# Design review: a nanobody against Lgg-1

The target is Lgg-1: MKWVYKEENNFEKRKAEGDKIRRKYPDRIPVIVEKAPKSRLRDLDKKKYLVPSDLTVGQFYFLIRKRIHLRPEDALFFFVNNVIPQTMTTMGQLYQDHHEEDLFLYIAYSDESVYGA

The starting nanobody, numbered sequentially along its chain: EVQLVESGGGLVQPGGSLTLSCAASGFTFSLNTMAWYRQAPGKKRELVAGITSDGRTNYMDSVKGRFTISRDNAKNSVYLQMNSLRAEDTAVYYCATYNLRRLGIVSWDDVPLLWGQGTLVTVSS

This is the structural model for those sequences.
């Protein structure tokens, strides 16, 4: 997958930022959230987020829906390593299993249930 | 409505000790991360030490072993014990809290920092 954050920032810069953010906010999960390339959804204003460790994926759906102004009938799917995470998984568990070497968790969102055809 | 009031700053000789205090009101103190920052003349404000709601601590490298952050949730207070003070520790010290909601998300570029007025620490002969 292509991430705007990675295109704009080389690994050394991302790792330095990840180290700083983990030190500054040790009780929060640092997440990079970007729209999947072919999705018709609204882009988020920001891509860099702190989330509580005990926030579930289902709760995260709700918060993102509000930020991109989705109607109740509009679809939203998340992808972590190209797989849709389970609704009851916590962001802390997702981070433990899927954070990258730069210390960020990367989450893509889309209006379709298939990432990046 | 949120207030953070620092105290305990002053003039101290190198090698000396000082305890900073910060009294907090207007929020649920026991649920917040508290921190001390400092700003020396001509420099950016930097994180000195932090303490989470469950008591986990972090320190900048130059103060590890010399400074201790602590909190007393019953008194809504956070403290910074500063030992073995050096001239480079001279700064205005600020108490801070992060307004991070348990179920909310925030961009780390937009964290709403709440600050006290600061207390001056001068380390000089």
């Amino acid at each position: 997958m292509k991430w705007v954050y990675k295109e704009e920032n080389n690994f050394e810069k991302r790792k330095a930022e990840g180290d700083k953010i983990r030190r500054k906010y040790p009780d929060r999960i640092p997440v990079i959230v970007e729209k999947a390339p072919k999705s018709r959804l609204r882009d988020l204003d920001k891509k860099k987020y702190l989330v509580p460790s005990d926030l579930t994926v289902g709760q995260f759906y709700f918060l993102i829906r509000k930020r991109i102004h989705l109607r109740p009938e509009d679809a939203l799917f998340f992808f972590v390593n190209n797989v849709i995470p389970q609704t009851m998984t916590t962001m802390g568990q997702l981070y433990q299993d899927h954070h990258e070497e730069d210390l960020f968790l990367y989450i893509a969102y889309s209006d379709e249930s298939v990432y990046g055809a | 409505e949120v207030q953070l009031v620092e105290s305990g700053g002053g003039l101290v000789q190198p090698g000396g000790s000082l305890t900073l205090s910060c009294a907090a009101s207007g929020f649920t103190f026991s649920l917040n991360t508290m921190a001390w920052y400092r700003q020396a003349p001509g420099k950016k404000r930097e994180l000195v030490a932090g303490i989470t709601s469950d008591g986990r601590t972090n320190y900048m490298d130059s103060v590890k072993g010399r400074f201790t952050i602590s909190r007393d949730n019953a008194k809504n207070s956070v403290y910074l014990q500063m030992n073995s003070l050096r001239a480079e520790d001279t700064a205005v010290y600020y108490c801070a809290t992060y307004n991070l909601r348990r179920l909310g998300i925030v961009s780390w570029d937009d964290v709403p920092l709440l600050w006290g007025q600061g207390t001056l620490v001068t380390v000089s002969s």

Every structure and outcome here is a model prediction, not an experimental result.

## CDR3 and its surroundings

The first design makes the CDR3 substitution V111M, which sharply lowers predicted affinity. In the parent, the best design so far, V111 rests against target Y25. With methionine, the nanobody cannot be placed reliably, which suggests little room for a longer side chain. The starting sequence remains the parent.

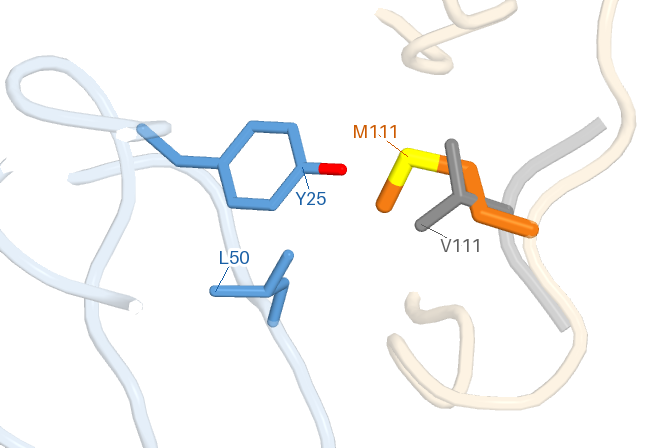
V111M beside target Y25 and L50, with the old side chain in gray, the new one in orange and target residues in blue. Throughout, dashed lines are the polar contacts of just the one model drawn; the text follows the consensus of the predictions, so the two can differ.

A design combining L100I, R101P, L103F and L113F is predicted to bind more readily than the parent, and replaces it. I100 keeps the backbone hydrogen bond and packing with target R28 and adds target L50, while P101 and F103 make only glancing contacts. F113 lies against target K24 and Y25, where leucine had no steady partner, although binder Y37 loses its contact with that lysine. The added nonpolar packing may explain the gain, but no single substitution can be credited.

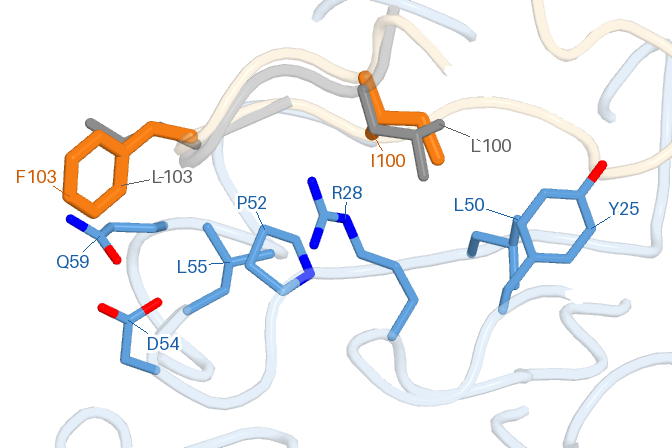
L100I and L103F, with target residues including R28, L50, P52 and L55.

For binder substitutions D54S and G104S together, the predicted outcome is a gain of affinity. Position 54, in CDR2, has no steady contact before or after. S104 grazes target L50, P52 and L63, much as glycine did. These contacts do not explain the gain, and both substitutions are carried forward.

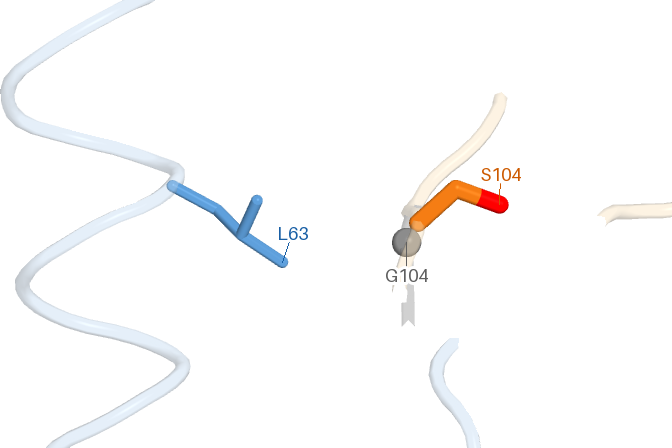
G104S next to target L63.

With F103R, S107W, W108I and V111I in place, modelled binding falls steeply, and the parent stays. The parent's W108 sits among target I21, P30, I32, K48, Y49, L50 and F104. Binder F103, S107 and V111 meet target L55, K46 and Y25, respectively. The variant has no dependable binding mode. Removing the large ring from its pocket is a plausible cause, though any of the four changes could contribute.

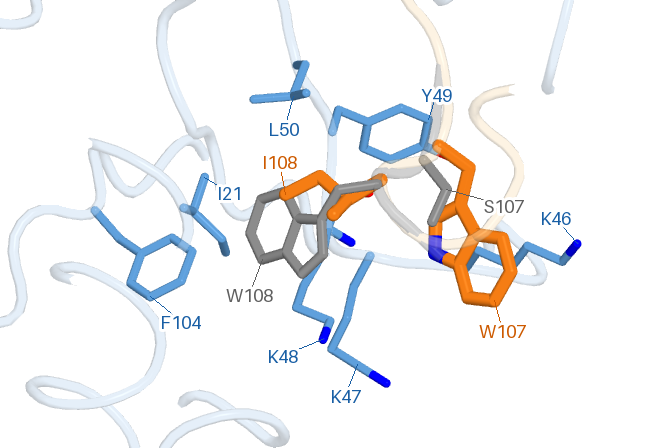
W108I and S107W amid target residues including I21, K46, K48, L50 and F104.

Combining S54G, P101R, F103G and P112K leaves predicted affinity about unchanged, so the parent is kept. Glycine gives up the phenyl ring's packing against target L55, while R101 and binder S104 each gain a backbone hydrogen bond to target R28. Binder positions 54 and 112 still lack steady contacts. The losses and gains may offset one another.

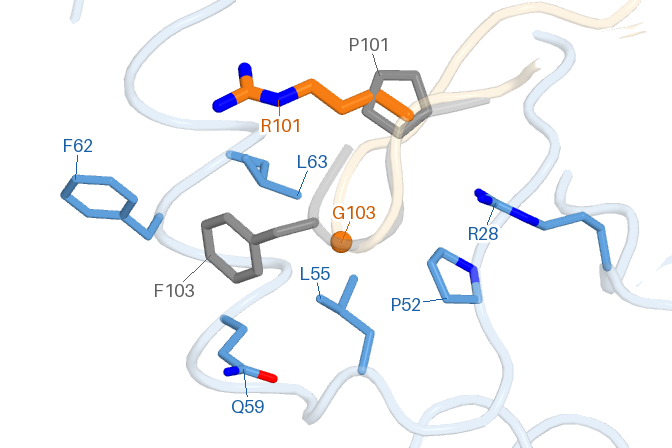
F103G and P101R, with target residues including R28, P52, L55 and L63.

## Around target residues 23 to 28

The design carrying Y98V and V111L is expected to associate far less readily than the parent, and is set aside. Both original side chains lean on target Y25, and Y98 also hydrogen-bonds to target D27. No reliable complex emerges for the variant. Valine has neither tyrosine's reach nor its hydroxyl, and leucine may crowd position 111, but the two effects cannot be separated here.

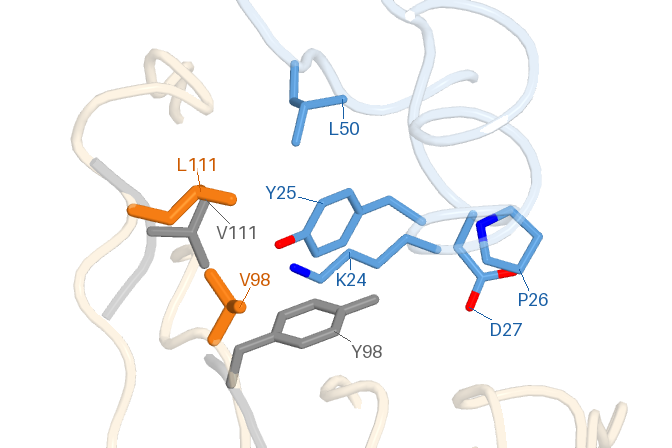
Y98V and V111L near target K24, Y25, P26, D27 and L50.

For N58V in CDR2, the prediction is a gain of affinity, and this design becomes the parent. Asparagine's hydrogen bond to the backbone of target R23 gives way to valine's packing against target R23 and P26. Binder T33 also settles against that proline. A small nonpolar group probably suits the surface formed by the proline ring and the arginine's hydrocarbon stem.

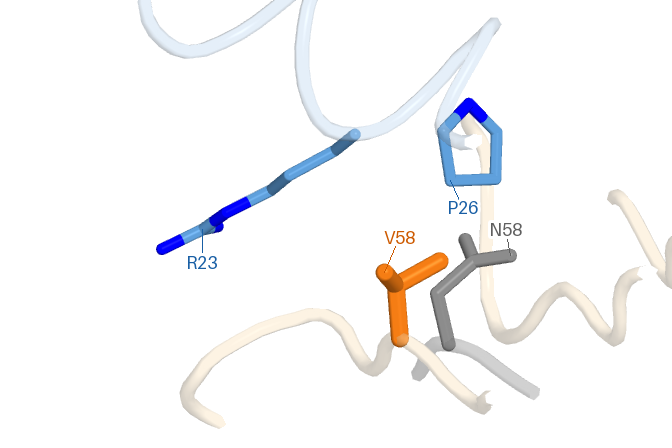
N58V beside target R23 and P26.

With P112K alone, computed binding falls, so proline stays. Neither residue contacts the target steadily, and the changes appear elsewhere. Binder D61 loses its salt bridge to target R23, Y98 its packing against target D27, and W108 its backbone hydrogen bond with target K48. Meanwhile, binder P101 gains a backbone hydrogen bond to target R28, and D109 pairs with target K48 but nears the like-charged target E17. Proline may help hold the loop's shape, an effect that the accompanying substitutions could have masked in the earlier design with K112.

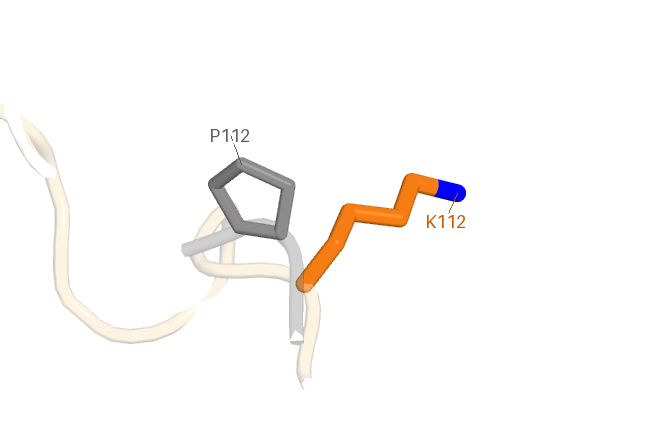
P112K, with no target residue close enough to be drawn.

## The target's strand and pocket, and the binder's CDR1

W108R greatly lowers predicted affinity and is not carried forward. Besides filling a largely hydrophobic pocket, the parent's tryptophan hydrogen-bonds to target E17 and pairs backbone to backbone with target K48. Arginine could in principle engage that glutamate, yet the variant finds no convincing position on the target. The pocket seems to need a broad aromatic ring, which also fits the earlier design containing W108I.

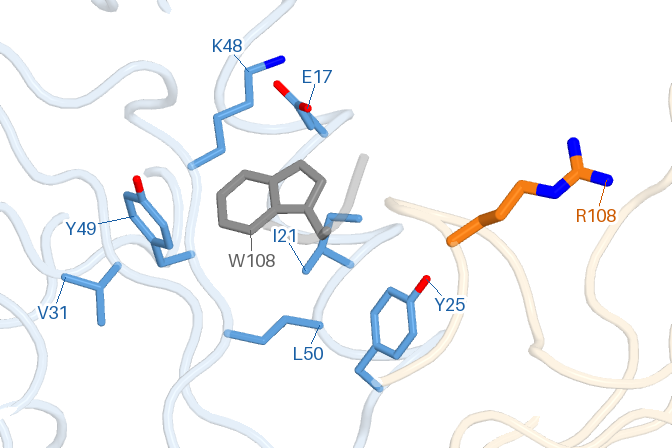
W108R laid onto the parent's pose, with target residues including E17, I21, K48 and L50.

The V106D design is predicted to bind much less readily than the parent, which is retained. V106 forms a backbone hydrogen bond with the backbone of target L50 and also rests against that leucine. The aspartate variant cannot be positioned with confidence. Burying a charge beside a nonpolar residue is costly and probably disrupts this strand pairing.

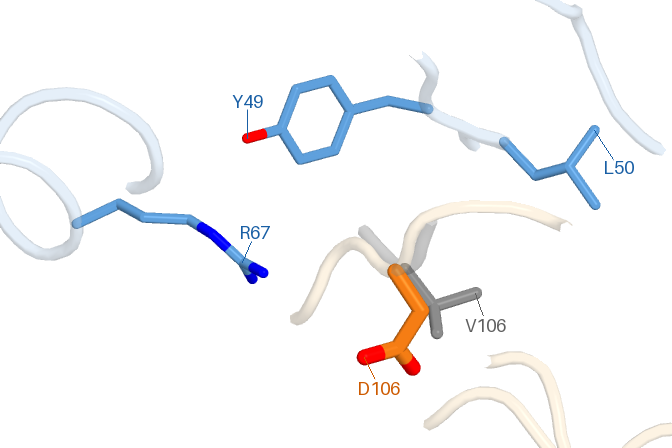
V106D with target Y49, L50 and R67.

For N32K in CDR1, the computed outcome is a gain of affinity, making this design the new parent. Neither asparagine nor lysine holds a steady contact with the target, so the contacts leave the improvement unexplained.

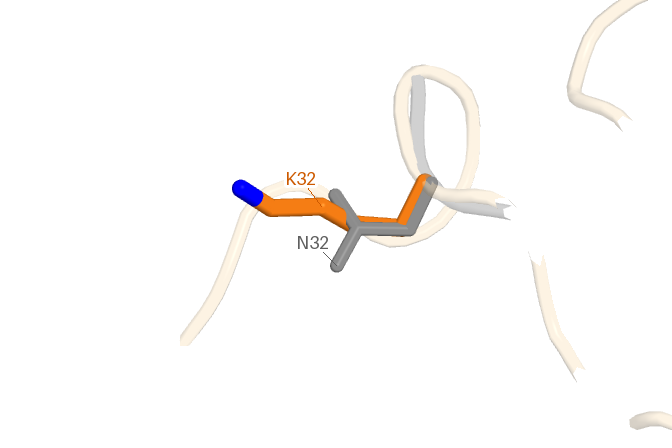
N32K, with no target residue within drawing distance.

## Along the CDR3 loop

With V106A and F113D in place, predicted binding drops sharply, and neither is kept. In the parent, V106 covers target L50 and F113 lies along target K24 and Y25. The variant yields no trustworthy complex. Alanine shrinks one nonpolar side chain and aspartate replaces the other with a charge, so lost packing at either site or both is a likely cause.

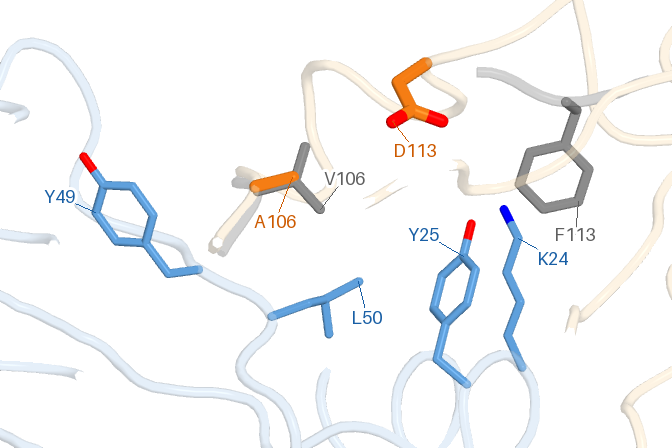
V106A and F113D with target K24, Y25, Y49 and L50.

Y98F strongly reduces modelled affinity, so tyrosine stays. Phenylalanine still meets target Y25 but loses both the hydrogen bond and the packing with target D27. Binder I100 also loses its backbone hydrogen bond to target R28. Since only a hydroxyl is removed, that group appears to anchor this stretch of CDR3, consistent with the earlier design containing Y98V.

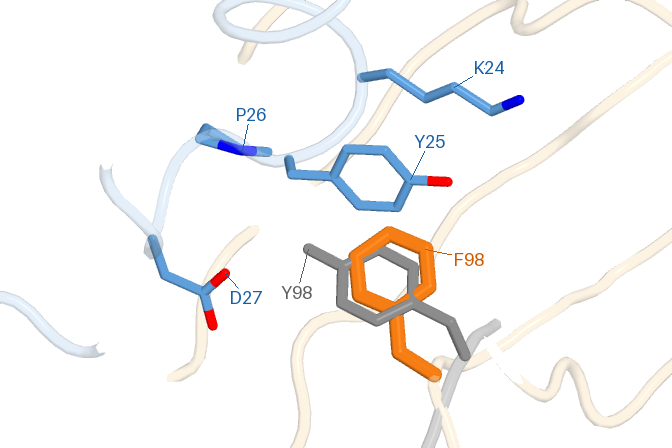
Y98F beside target K24, Y25, P26 and D27.

The P101D design is expected to associate less readily than the parent and is dropped. Proline only brushes target R28, whereas D101 makes a backbone hydrogen bond to it, and binder F103 gains contact with target D54. However, I100 loses its own backbone bond to that arginine, and the new carboxylate forms no salt bridge. The exchange may leave the loop less well seated, with a charge that earns little in return.

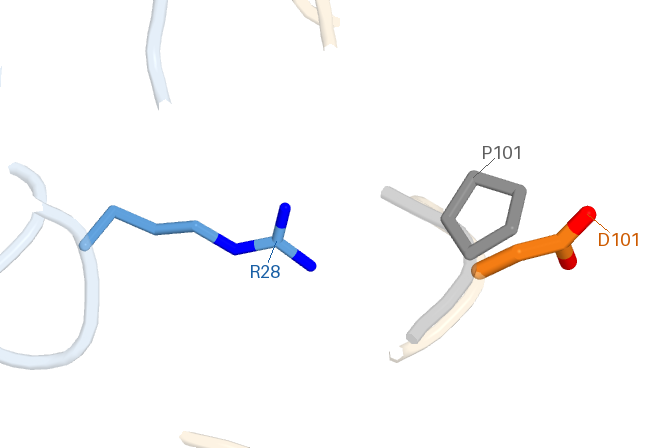
P101D next to target R28.

For V58Y, P101M, F103W and D109L together, the prediction is a large loss of affinity, and the parent stands. In the parent, V58 contacts target P26, P101 skims target R28, F103 meets target L55, and D109 sits near the like charge of target E17. Although that repulsion is removed, the variant has no reliable placement. The bulkier side chains may not fit, but the cause cannot be assigned to any one of them.

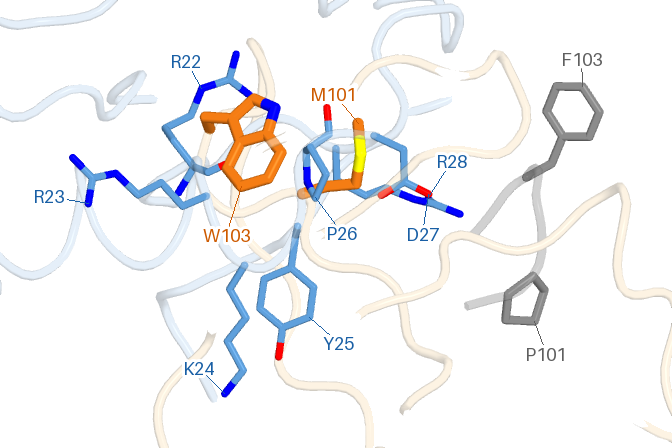
F103W and P101M laid onto the parent's pose, with target residues R22 through R28.

## The whole interface

The best design overall is the parent established by N32K: EVQLVESGGGLVQPGGSLTLSCAASGFTFSLKTMAWYRQAPGKKRELVAGITSSGRTVYMDSVKGRFTISRDNAKNSVYLQMNSLRAEDTAVYYCATYNIPRFSIVSWDDVPFLWGQGTLVTVSS

It carries N32K, D54S, N58V, L100I, R101P, L103F, G104S and L113F. It is predicted to bind far better than the starting nanobody, and its interface is modelled with confidence.

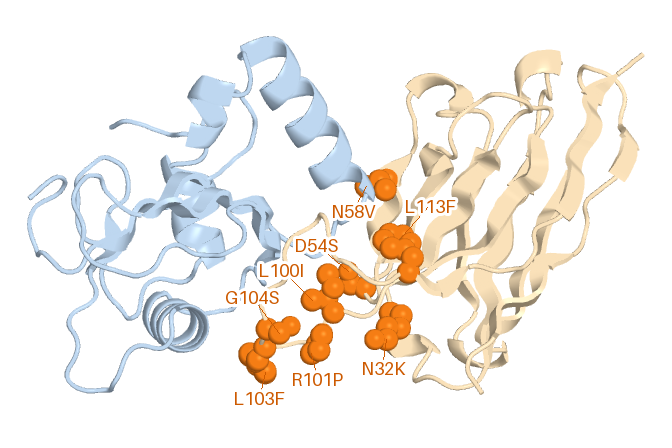
The final complex, with the target in pale blue, the binder in pale orange and side chains that differ from the start as orange spheres.

The predictions favor a CDR3 that pairs with the target strand at K48 and L50 and fills the nonpolar surfaces beside it. That means tryptophan at binder position 108 and valine at 106. Binder I105, which was never varied, sits among target Y49, V51, F60, L63 and R67.

Around target Y25, they favor tyrosine at binder position 98, with its hydroxyl bonded to target D27, and a compact valine at 111. Valine at 58 suits target P26, and proline is preferred to lysine at 112. Binder I100 and F113 add nonpolar contact, though their benefit is seen only as part of a group. Binder K32 and the S54 and S104 pair are favored without a clear structural reason. Salt bridges from binder D61, R102 and D110 to target R23, D54 and K46, respectively, are present but untested.

The predictions argue against arginine at binder position 108, aspartate at 106 or 101, a longer side chain at 111, and removal of the hydroxyl at 98.